Designing a nanobody against a bacterial PadR-domain protein

The target is a bacterial transcription regulator PadR N-terminal domain-containing protein.

Target sequence: MWWDDSALLGEFEQLVLLALLRLGSGAYGAAIRREIEARAGRRLSTSMAYVTLQRLEAKGLVCSYVGDPTRSRGGRRRKHYLMHDAGRRALVRACRTFTAMAEGLEPELTGAHDA

Starting nanobody, numbered sequentially along the chain: QVQLQESGGGLVQAGGSLRLSCAVSGSTVSDLNMDWYRQAPGKQRELVASLSIYGVRVYADSVKGRFTITRDNAKNTVYLQMNSLKPEDTAVYYCHAVLIPGPNSRKAPDYWGQGTQVTVSS

Co-folded model of the target and the binder:
């Protein structure tokens, strides 16, 4: 179960971990959803973000704390997520793998503005 | 256990600079995600700057290019350098820390300082 699932990151898990890095301590479900939508143009529900975060947490790739009470909606505090070192290592491995496979393909992948 | 003590607040004219300090005791600052939040009167507390244990820095859009978060491991202290200050930067500034737990824990303890007042006059 854990031993098999923690070996690989799905595409959406990679996007969530990248969003965690960009948001720092501001990383709660709705913020993560908004970051992914803004950067990747992908529409998703807040519940999709939370399910993925719960799976990452169960895999030991992220950890959480209950956020500032003054930022609660409906009187409830938001759960904030942070990357564990294992999550960082998995993400770095995935990014390194993609970069190696994409080496020399920037014209095909990104267009002239990066050349 | 982890305790955070802010200092360096005060009154400053618009366009001026201040450097806030957050002294950390009860833990090594490099083991903590360190944040600065602020709360203006009648407003919700908002994240201003964050520095992760991995060295990643995040800033609110309203302060990008003007504020810088740094860490001094030898002094066990985090700083917020605030330049080009504006009246809308007036707030109580809070140091916040999140302890990244070991691999067998899913919950990360967090800690708040008492706050330091920054007032920017026009």
């Amino acid at each position: 179960m854990w031993w098999d699932d923690s070996a690989l990151l799905g595409e959406f898990e990679q996007l969530v971990l990248l969003a965690l890095l960009r948001l720092g301590s501001g990383a709660y479900g709705a913020a993560i959803r908004r970051e992914i939508e803004a950067r990747a143009g992908r529409r998703l529900s807040t519940s999709m973000a939370y399910v993925t975060l719960q799976r990452l947490e169960a895999k030991g790739l992220v950890c959480s704390y209950v956020g500032d009470p003054t930022r609660s909606r409906g009187g409830r505090r938001r759960k904030h997520y942070l990357m564990h070192d294992a999550g960082r290592r998995a993400l770095v491995r995935a990014c390194r793998t993609f970069t190696a496979m994409a080496e020399g393909l920037e014209p095909e992948l990104t267009g002239a503005h990066d050349a | 256990q982890v305790q955070l003590q802010e200092s360096g607040g005060g009154l400053v004219q618009a366009g001026g600079s201040l450097r806030l300090s957050c002294a950390v005791s009860g833990s090594t600052v490099s083991d903590l995600n360190m944040d600065w939040y602020r709360q203006a009167p009648g407003k919700q507390r908002e994240l201003v700057a964050s520095l992760s244990i991995y060295g990643v820095r995040v800033y609110a859009d309203s302060v990008k290019g003007r504020f810088t978060i740094t860490r001094d491991n030898a002094k066990n202290t985090v700083y917020l350098q605030m330049n080009s200050l504006k009246p809308e930067d007036t707030a109580v500034y809070y140091c916040h820390a999140v302890l990244i737990p070991g691999p067998n824990s899913r919950k990360a303890p967090d800690y708040w300082g008492q706050g330091t007042q920054v007032t920017v006059s026009s």

All structures and binding effects described here are predicted by computer, not measured in a laboratory.

Q: The starting design is the first template. What happens with tyrosine in place of Arg106, in the binder's CDR3 loop?

A: Predicted binding holds level, and the template stays. Arginine hydrogen-bonds to the backbone of the target's helical Glu57 and Ala58. Tyrosine gives up those bonds but still rests against Glu57 and keeps the backbone-to-backbone bond with target Ser64. New contacts elsewhere, including binder Gln44 bonding to target Arg71, may offset the loss.

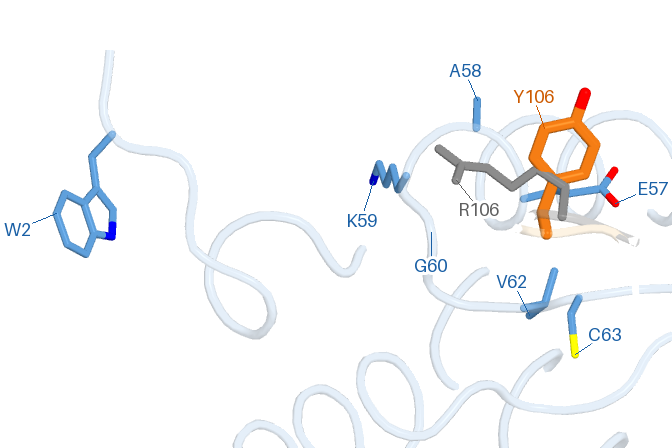
Tyrosine in place of Arg106 near target Glu57 and Ala58, with the old side chain gray, the new one orange and target residues blue. Here and below, any dashes link polar atoms that lie close in one sampled model; only those that persist from model to model count as bonds in the text.

Q: What about arginine in place of CDR3's Pro103?

A: The prediction is essentially unchanged, so the swap is left out. Both residues only graze target His84, and the added charge finds no partner, although binder Ile100 now reaches that histidine.

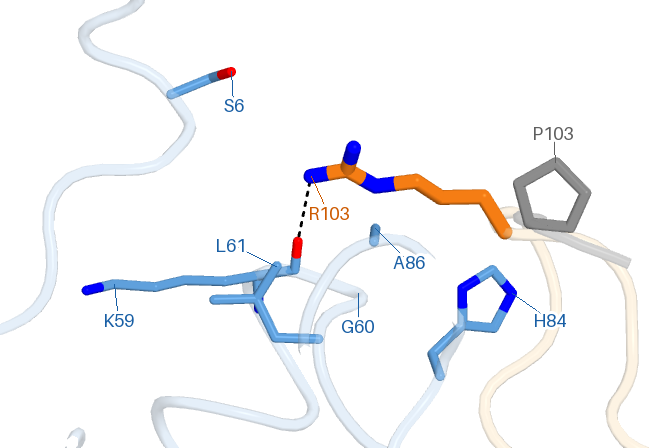
Arginine in place of Pro103, with target Lys59, Leu61 and His84.

Q: How does a variant fare with phenylalanine in place of both CDR2's Tyr54 and CDR3's Ile100, plus glycine in place of CDR3's Ser105?

A: It comes out far behind in the prediction and is dropped. In the template, Tyr54 bonds to the backbone of target Met83 and Asp85 and leans on Arg88, while Ile100 meets target Leu82 and Ser105 brushes His84. Phenylalanine lacks tyrosine's hydrogen-bonding hydroxyl, but the variant cannot be placed reliably on the target, and no single swap can be blamed.

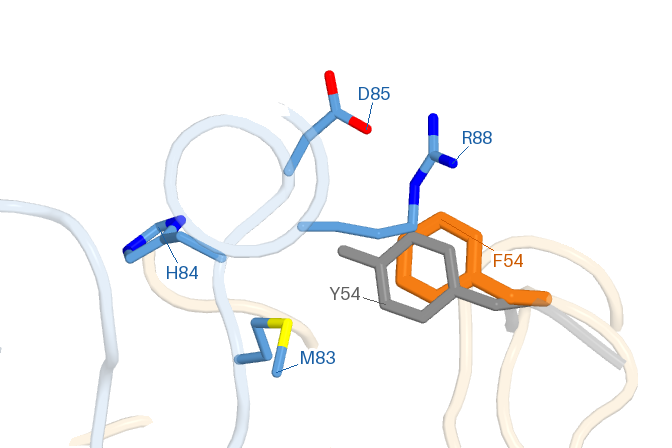
Phenylalanine in place of Tyr54, laid onto the template's pose beside target Met83, Asp85 and Arg88.

Q: Suppose the binder has leucine in place of CDR2's Ser50 and, in CDR3, asparagine in place of Gly102 and leucine in place of Arg106?

A: This set is predicted to diminish binding sharply and is discarded. Leucine side chains cannot reproduce the bonds from Ser50 to the backbone of target Ser25, or from Arg106 to the target helix. Gly102 only skims target His84. With no dependable model of the complex, each swap's share is unknown.

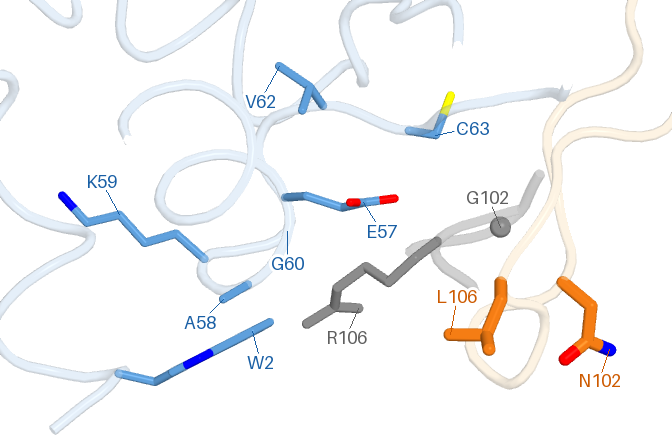
Leucine in place of Arg106 and asparagine in place of Gly102, laid onto the template's pose near target Glu57 and Ala58.

Q: What comes of phenylalanine in place of Tyr54, asparagine in place of CDR2's Val58 and proline in place of CDR3's Asp110?

A: The variant draws level in the prediction, leaving the template as it is. Phe54 trades hydrogen bonds for close contact with target Met83 and Asp85, and stays against Arg88. Asn58 bonds to the backbone of target Arg22, where valine lay against Arg22 and Leu23. Pro110 touches target Tyr65, as aspartate did. Binder Arg45 loses its salt bridge to target Asp68 and Ser50 its bond, while Asn33 reaches target Leu82. In this combination, the hydroxyl at 54 appears dispensable.

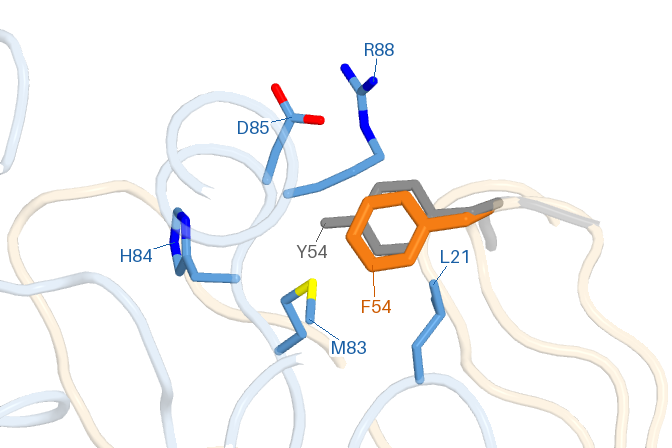
Phenylalanine in place of Tyr54 among target Leu21, Met83, Asp85 and Arg88.

Q: And phenylalanine in place of Tyr54, with glycine in place of both Asn104 and Ser105 in CDR3?

A: Predicted binding falls steeply, and the variant is set aside with no trustworthy placement. Asn104 has no lasting target contact and Ser105 hardly any, so their contacts explain little. Adjacent glycines may loosen the loop just as Tyr54's bonds are removed.

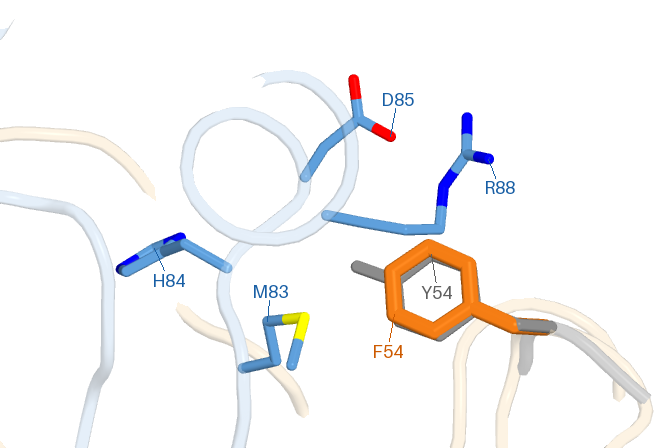
Phenylalanine in place of Tyr54, overlaid on the template's pose by target Met83, His84 and Asp85.

Q: What does phenylalanine in place of the binder's Ser50 do alone?

A: It is predicted to diminish binding and is not kept. The ring lies against the target loop at Gly24 and Ser25, replacing serine's hydrogen bond, while binder Tyr54 gains a bond to target Asp85. A bulky, greasy group probably suits this small polar loop poorly.

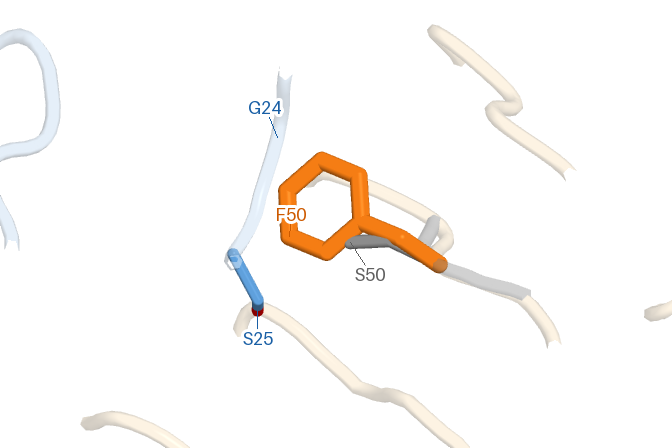
Phenylalanine in place of Ser50 beside target Gly24 and Ser25.

Q: How about threonine in place of the binder's Val58?

A: The prediction hardly moves, and valine stays. Threonine has a similar branched shape and keeps the contact with target Leu23, though not with Arg22. This helix end seems to tolerate a polar neighbor.

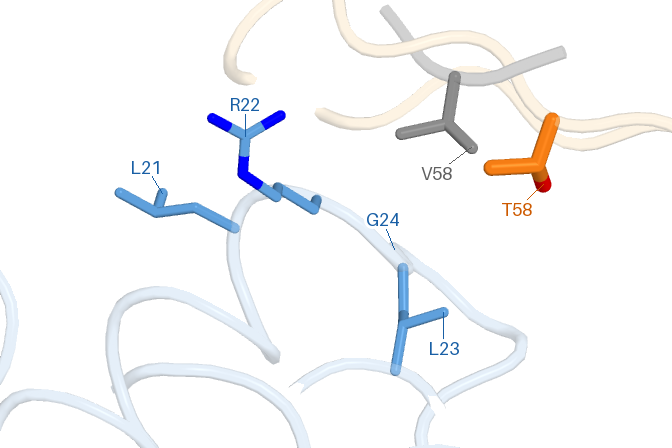
Threonine in place of Val58, with target Arg22 and Leu23.

Q: What if the binder carries glutamate in place of Arg106?

A: This variant comes out behind in the prediction and goes no further. The backbone bond to target Ser64 survives, but the bonds to the helix vanish and a negative charge now sits close to target Glu57. Repulsion probably adds to the cost.

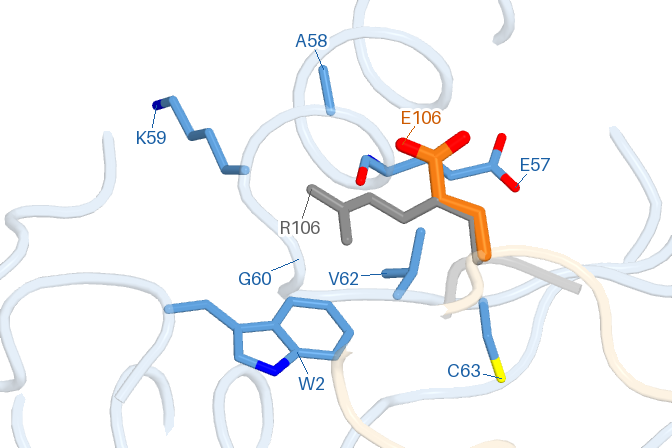
Glutamate in place of Arg106 next to target Glu57 and Ala58.

Q: Within CDR3, what follows from leucine in place of Val98, alanine in place of Ser105 and lysine in place of Arg106?

A: Together they are predicted to diminish binding, so the template stands. Leu98 meets target Tyr65 and Leu82 as valine did, and Ala105 loses the faint touch on His84. Lys106 keeps only the backbone bond to target Ser64, and binder Ser50 loses its bond too. Positive charge alone may not replace arginine, though the swaps cannot be separated.

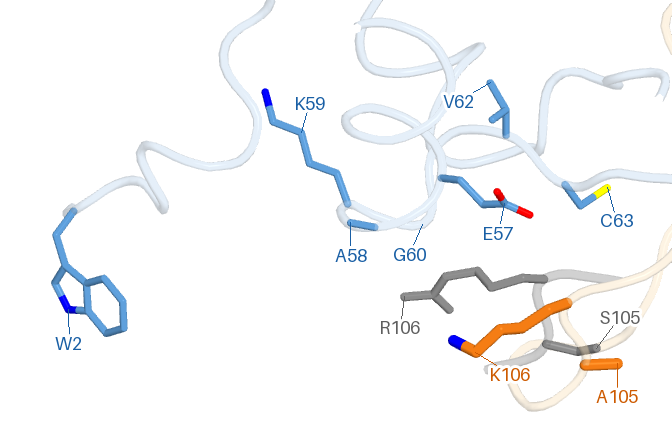
Lysine in place of Arg106 and alanine in place of Ser105, near target Glu57, Ala58 and Cys63.

Q: What is the effect of glycine in place of CDR3's Ala108?

A: The variant lands far behind in the prediction and is rejected, with no reliable bound arrangement. Ala108 pairs backbone to backbone with Ser64 in a target strand. Glycine has the same bonding atoms, but its flexibility may make that pairing harder to hold.

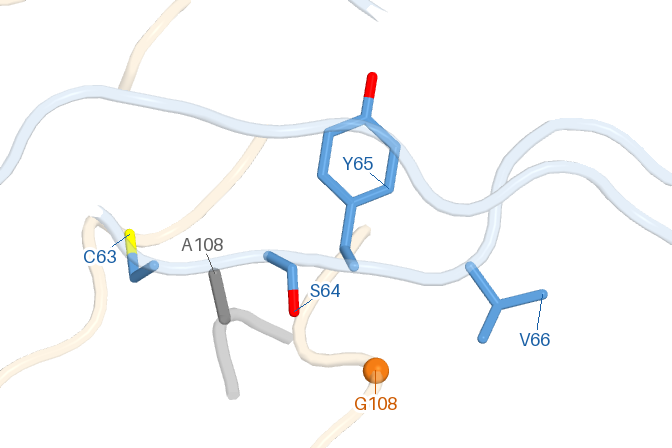
Glycine in place of Ala108, laid onto the template's pose along target Ser64 and Tyr65.

Q: How does tyrosine in place of the binder's Ile100 fare?

A: It ties with the template in the prediction and is not adopted. Tyrosine leaves target Leu82, bonds to the backbone of Met83 and rests against His84, while binder Trp112 picks up target Pro69. There seems to be room for a ring, with new contacts roughly replacing the old.

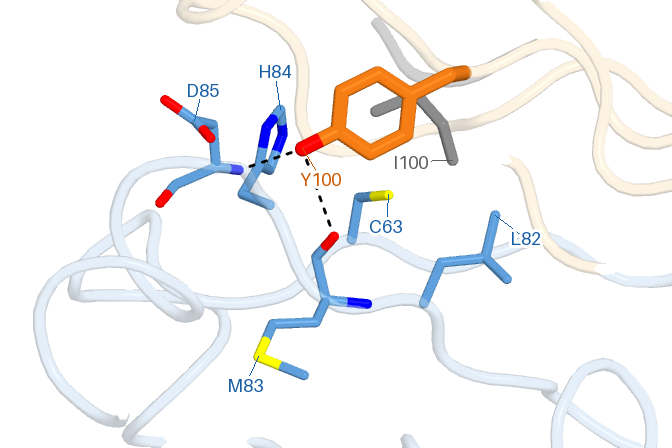
Tyrosine in place of Ile100 beside target Leu82, Met83 and His84.

Q: And leucine in place of the binder's Ala108?

A: A large drop in binding is predicted, so alanine remains. Again the complex cannot be modelled with confidence. Leucine may crowd the backbone pairing with target Ser64. Taken with the glycine result, this suggests a position needing both restraint and small size.

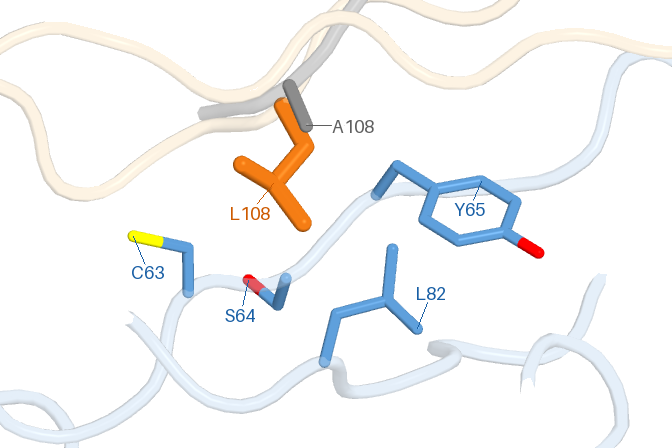
Leucine in place of Ala108, with target Cys63, Ser64 and Tyr65.

Q: What happens with leucine in place of Tyr54 and, in CDR3, histidine in place of Pro101 and alanine in place of Asp110?

A: The prediction puts this variant far behind, and it is dropped. It removes the ring beside target Arg88, the rigid proline against Cys63 and the aspartate against Tyr65. No credible placement emerges to show which loss matters most.

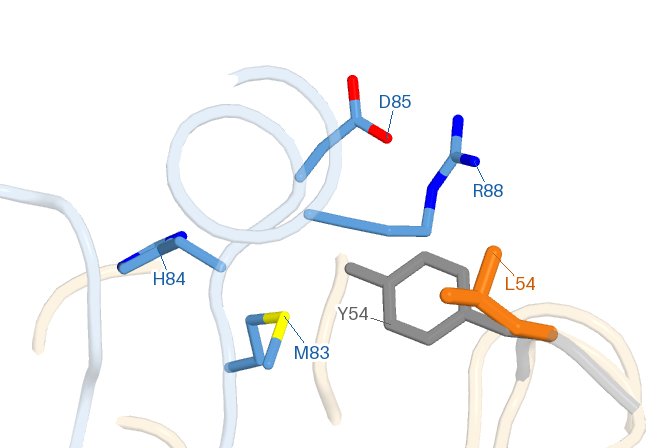
Leucine in place of Tyr54, overlaid on the template's pose near target Met83, Asp85 and Arg88.

Q: What about threonine in place of CDR3's Pro109?

A: This swap is predicted to boost binding, and the variant becomes the template. Neither residue touches the target consistently, but neighboring Ala108 now meets target Tyr65, and binder Asn33 meets target Leu82. The benefit is probably indirect: removing proline's backbone constraint may let the loop settle against the strand.

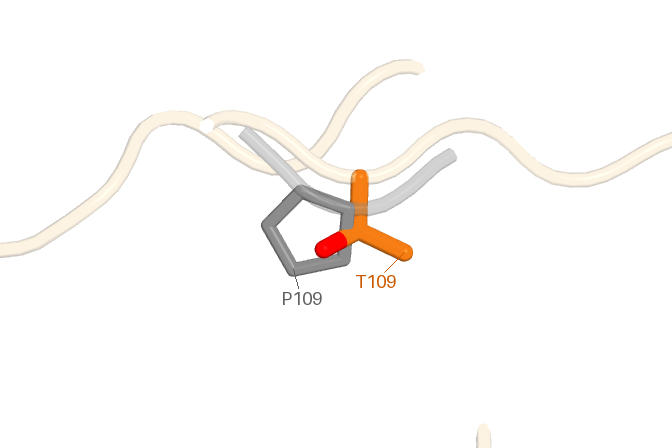
Threonine in place of Pro109, with no target residue near enough to be drawn.

Q: On this template, what comes of glutamine in place of Val58, phenylalanine in place of Ile100 and glycine in place of Ser105?

A: The variant comes out ahead in the prediction, and all three swaps carry forward. Gln58 leaves target Leu23 but stays against Arg22 and bonds to its backbone, a natural partner for an amide. Phe100 covers target Cys63 and Leu82, as isoleucine does in this template, while Gly105 gives up a backbone bond to His84. Binder Asn33 gains a bond to target Ser25, and binder Tyr54 and Val56 reach target Leu21 and Arg22, although Asn33 and Val98 leave Leu82.

No swap earns the credit alone. Phe100 and Gly105 also appeared in a variant that fell far behind, so their effect seems to depend on the residues around them.

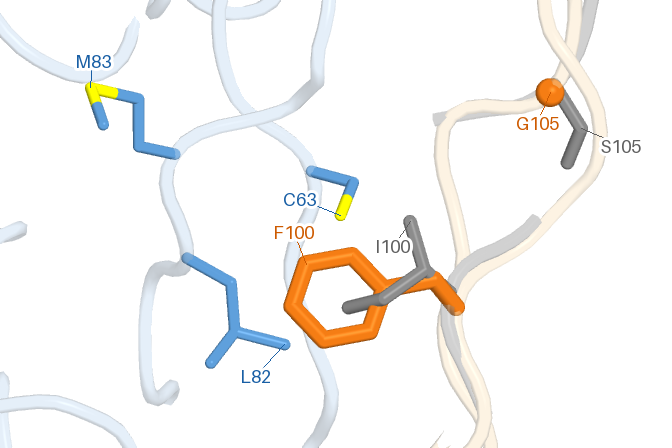
Phenylalanine in place of Ile100 and glycine in place of Ser105, with target Cys63, Leu82 and Met83.

Q: What does serine in place of the binder's Arg106 do here?

A: It is predicted to diminish binding, so arginine stays. Serine still touches target Glu57 and pairs with Ser64, but appears too short to bond to the helix backbone, and binder Pro101 loses its backbone bond to target His84. Tyrosine's bulk may have compensated for the missing helix bonds in a way serine cannot.

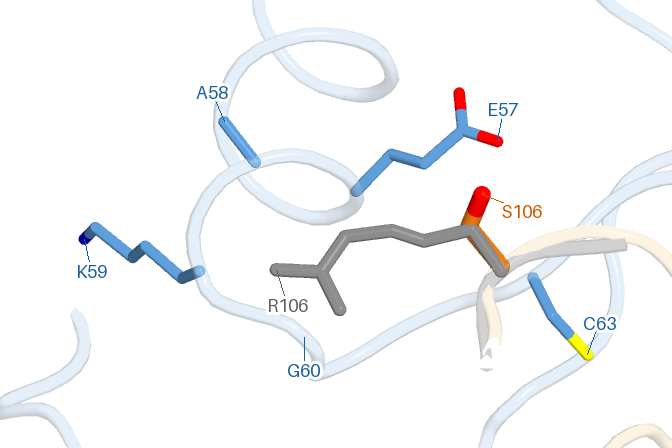
Serine in place of Arg106 near target Glu57 and Ala58.

The best design overall carries Gln58, Phe100, Gly105 and Thr109. It comes out far ahead of the start in the prediction, with moderate confidence in the modelled interface.

Final sequence: QVQLQESGGGLVQAGGSLRLSCAVSGSTVSDLNMDWYRQAPGKQRELVASLSIYGVRQYADSVKGRFTITRDNAKNTVYLQMNSLKPEDTAVYYCHAVLFPGPNGRKATDYWGQGTQVTVSS

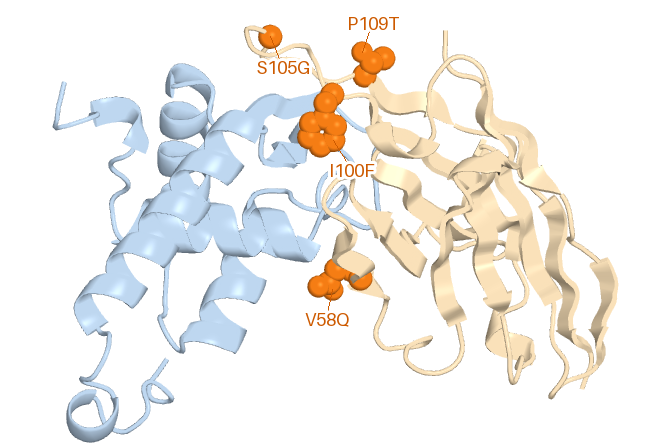
The final complex, with the target pale blue, the binder pale orange and side chains that differ from the start as orange spheres.

So what does this target want? The predictions favor a CDR3 that pairs its backbone with target Ser64 through positions 106 and 108. They favor alanine at 108, threonine over proline at 109, and arginine at 106 to reach the helix at target Glu57 and Ala58, with tyrosine a level alternative. Nearby, binder His96, Val98 and Asp110 lie against target Tyr65, and hydrophobic Phe100 and Pro101 cover Cys63, with Phe100 also on Leu82.

In CDR2, they favor an aromatic ring at 54 beside target Met83 and Arg88, and accept a polar residue at 58, where glutamine bonds to target Arg22. Polar Asn33 and Asp35 in CDR1 hold target Ser25. The predictions argue against glycine or leucine at 108, glutamate or serine at 106, and a bulky ring at 50.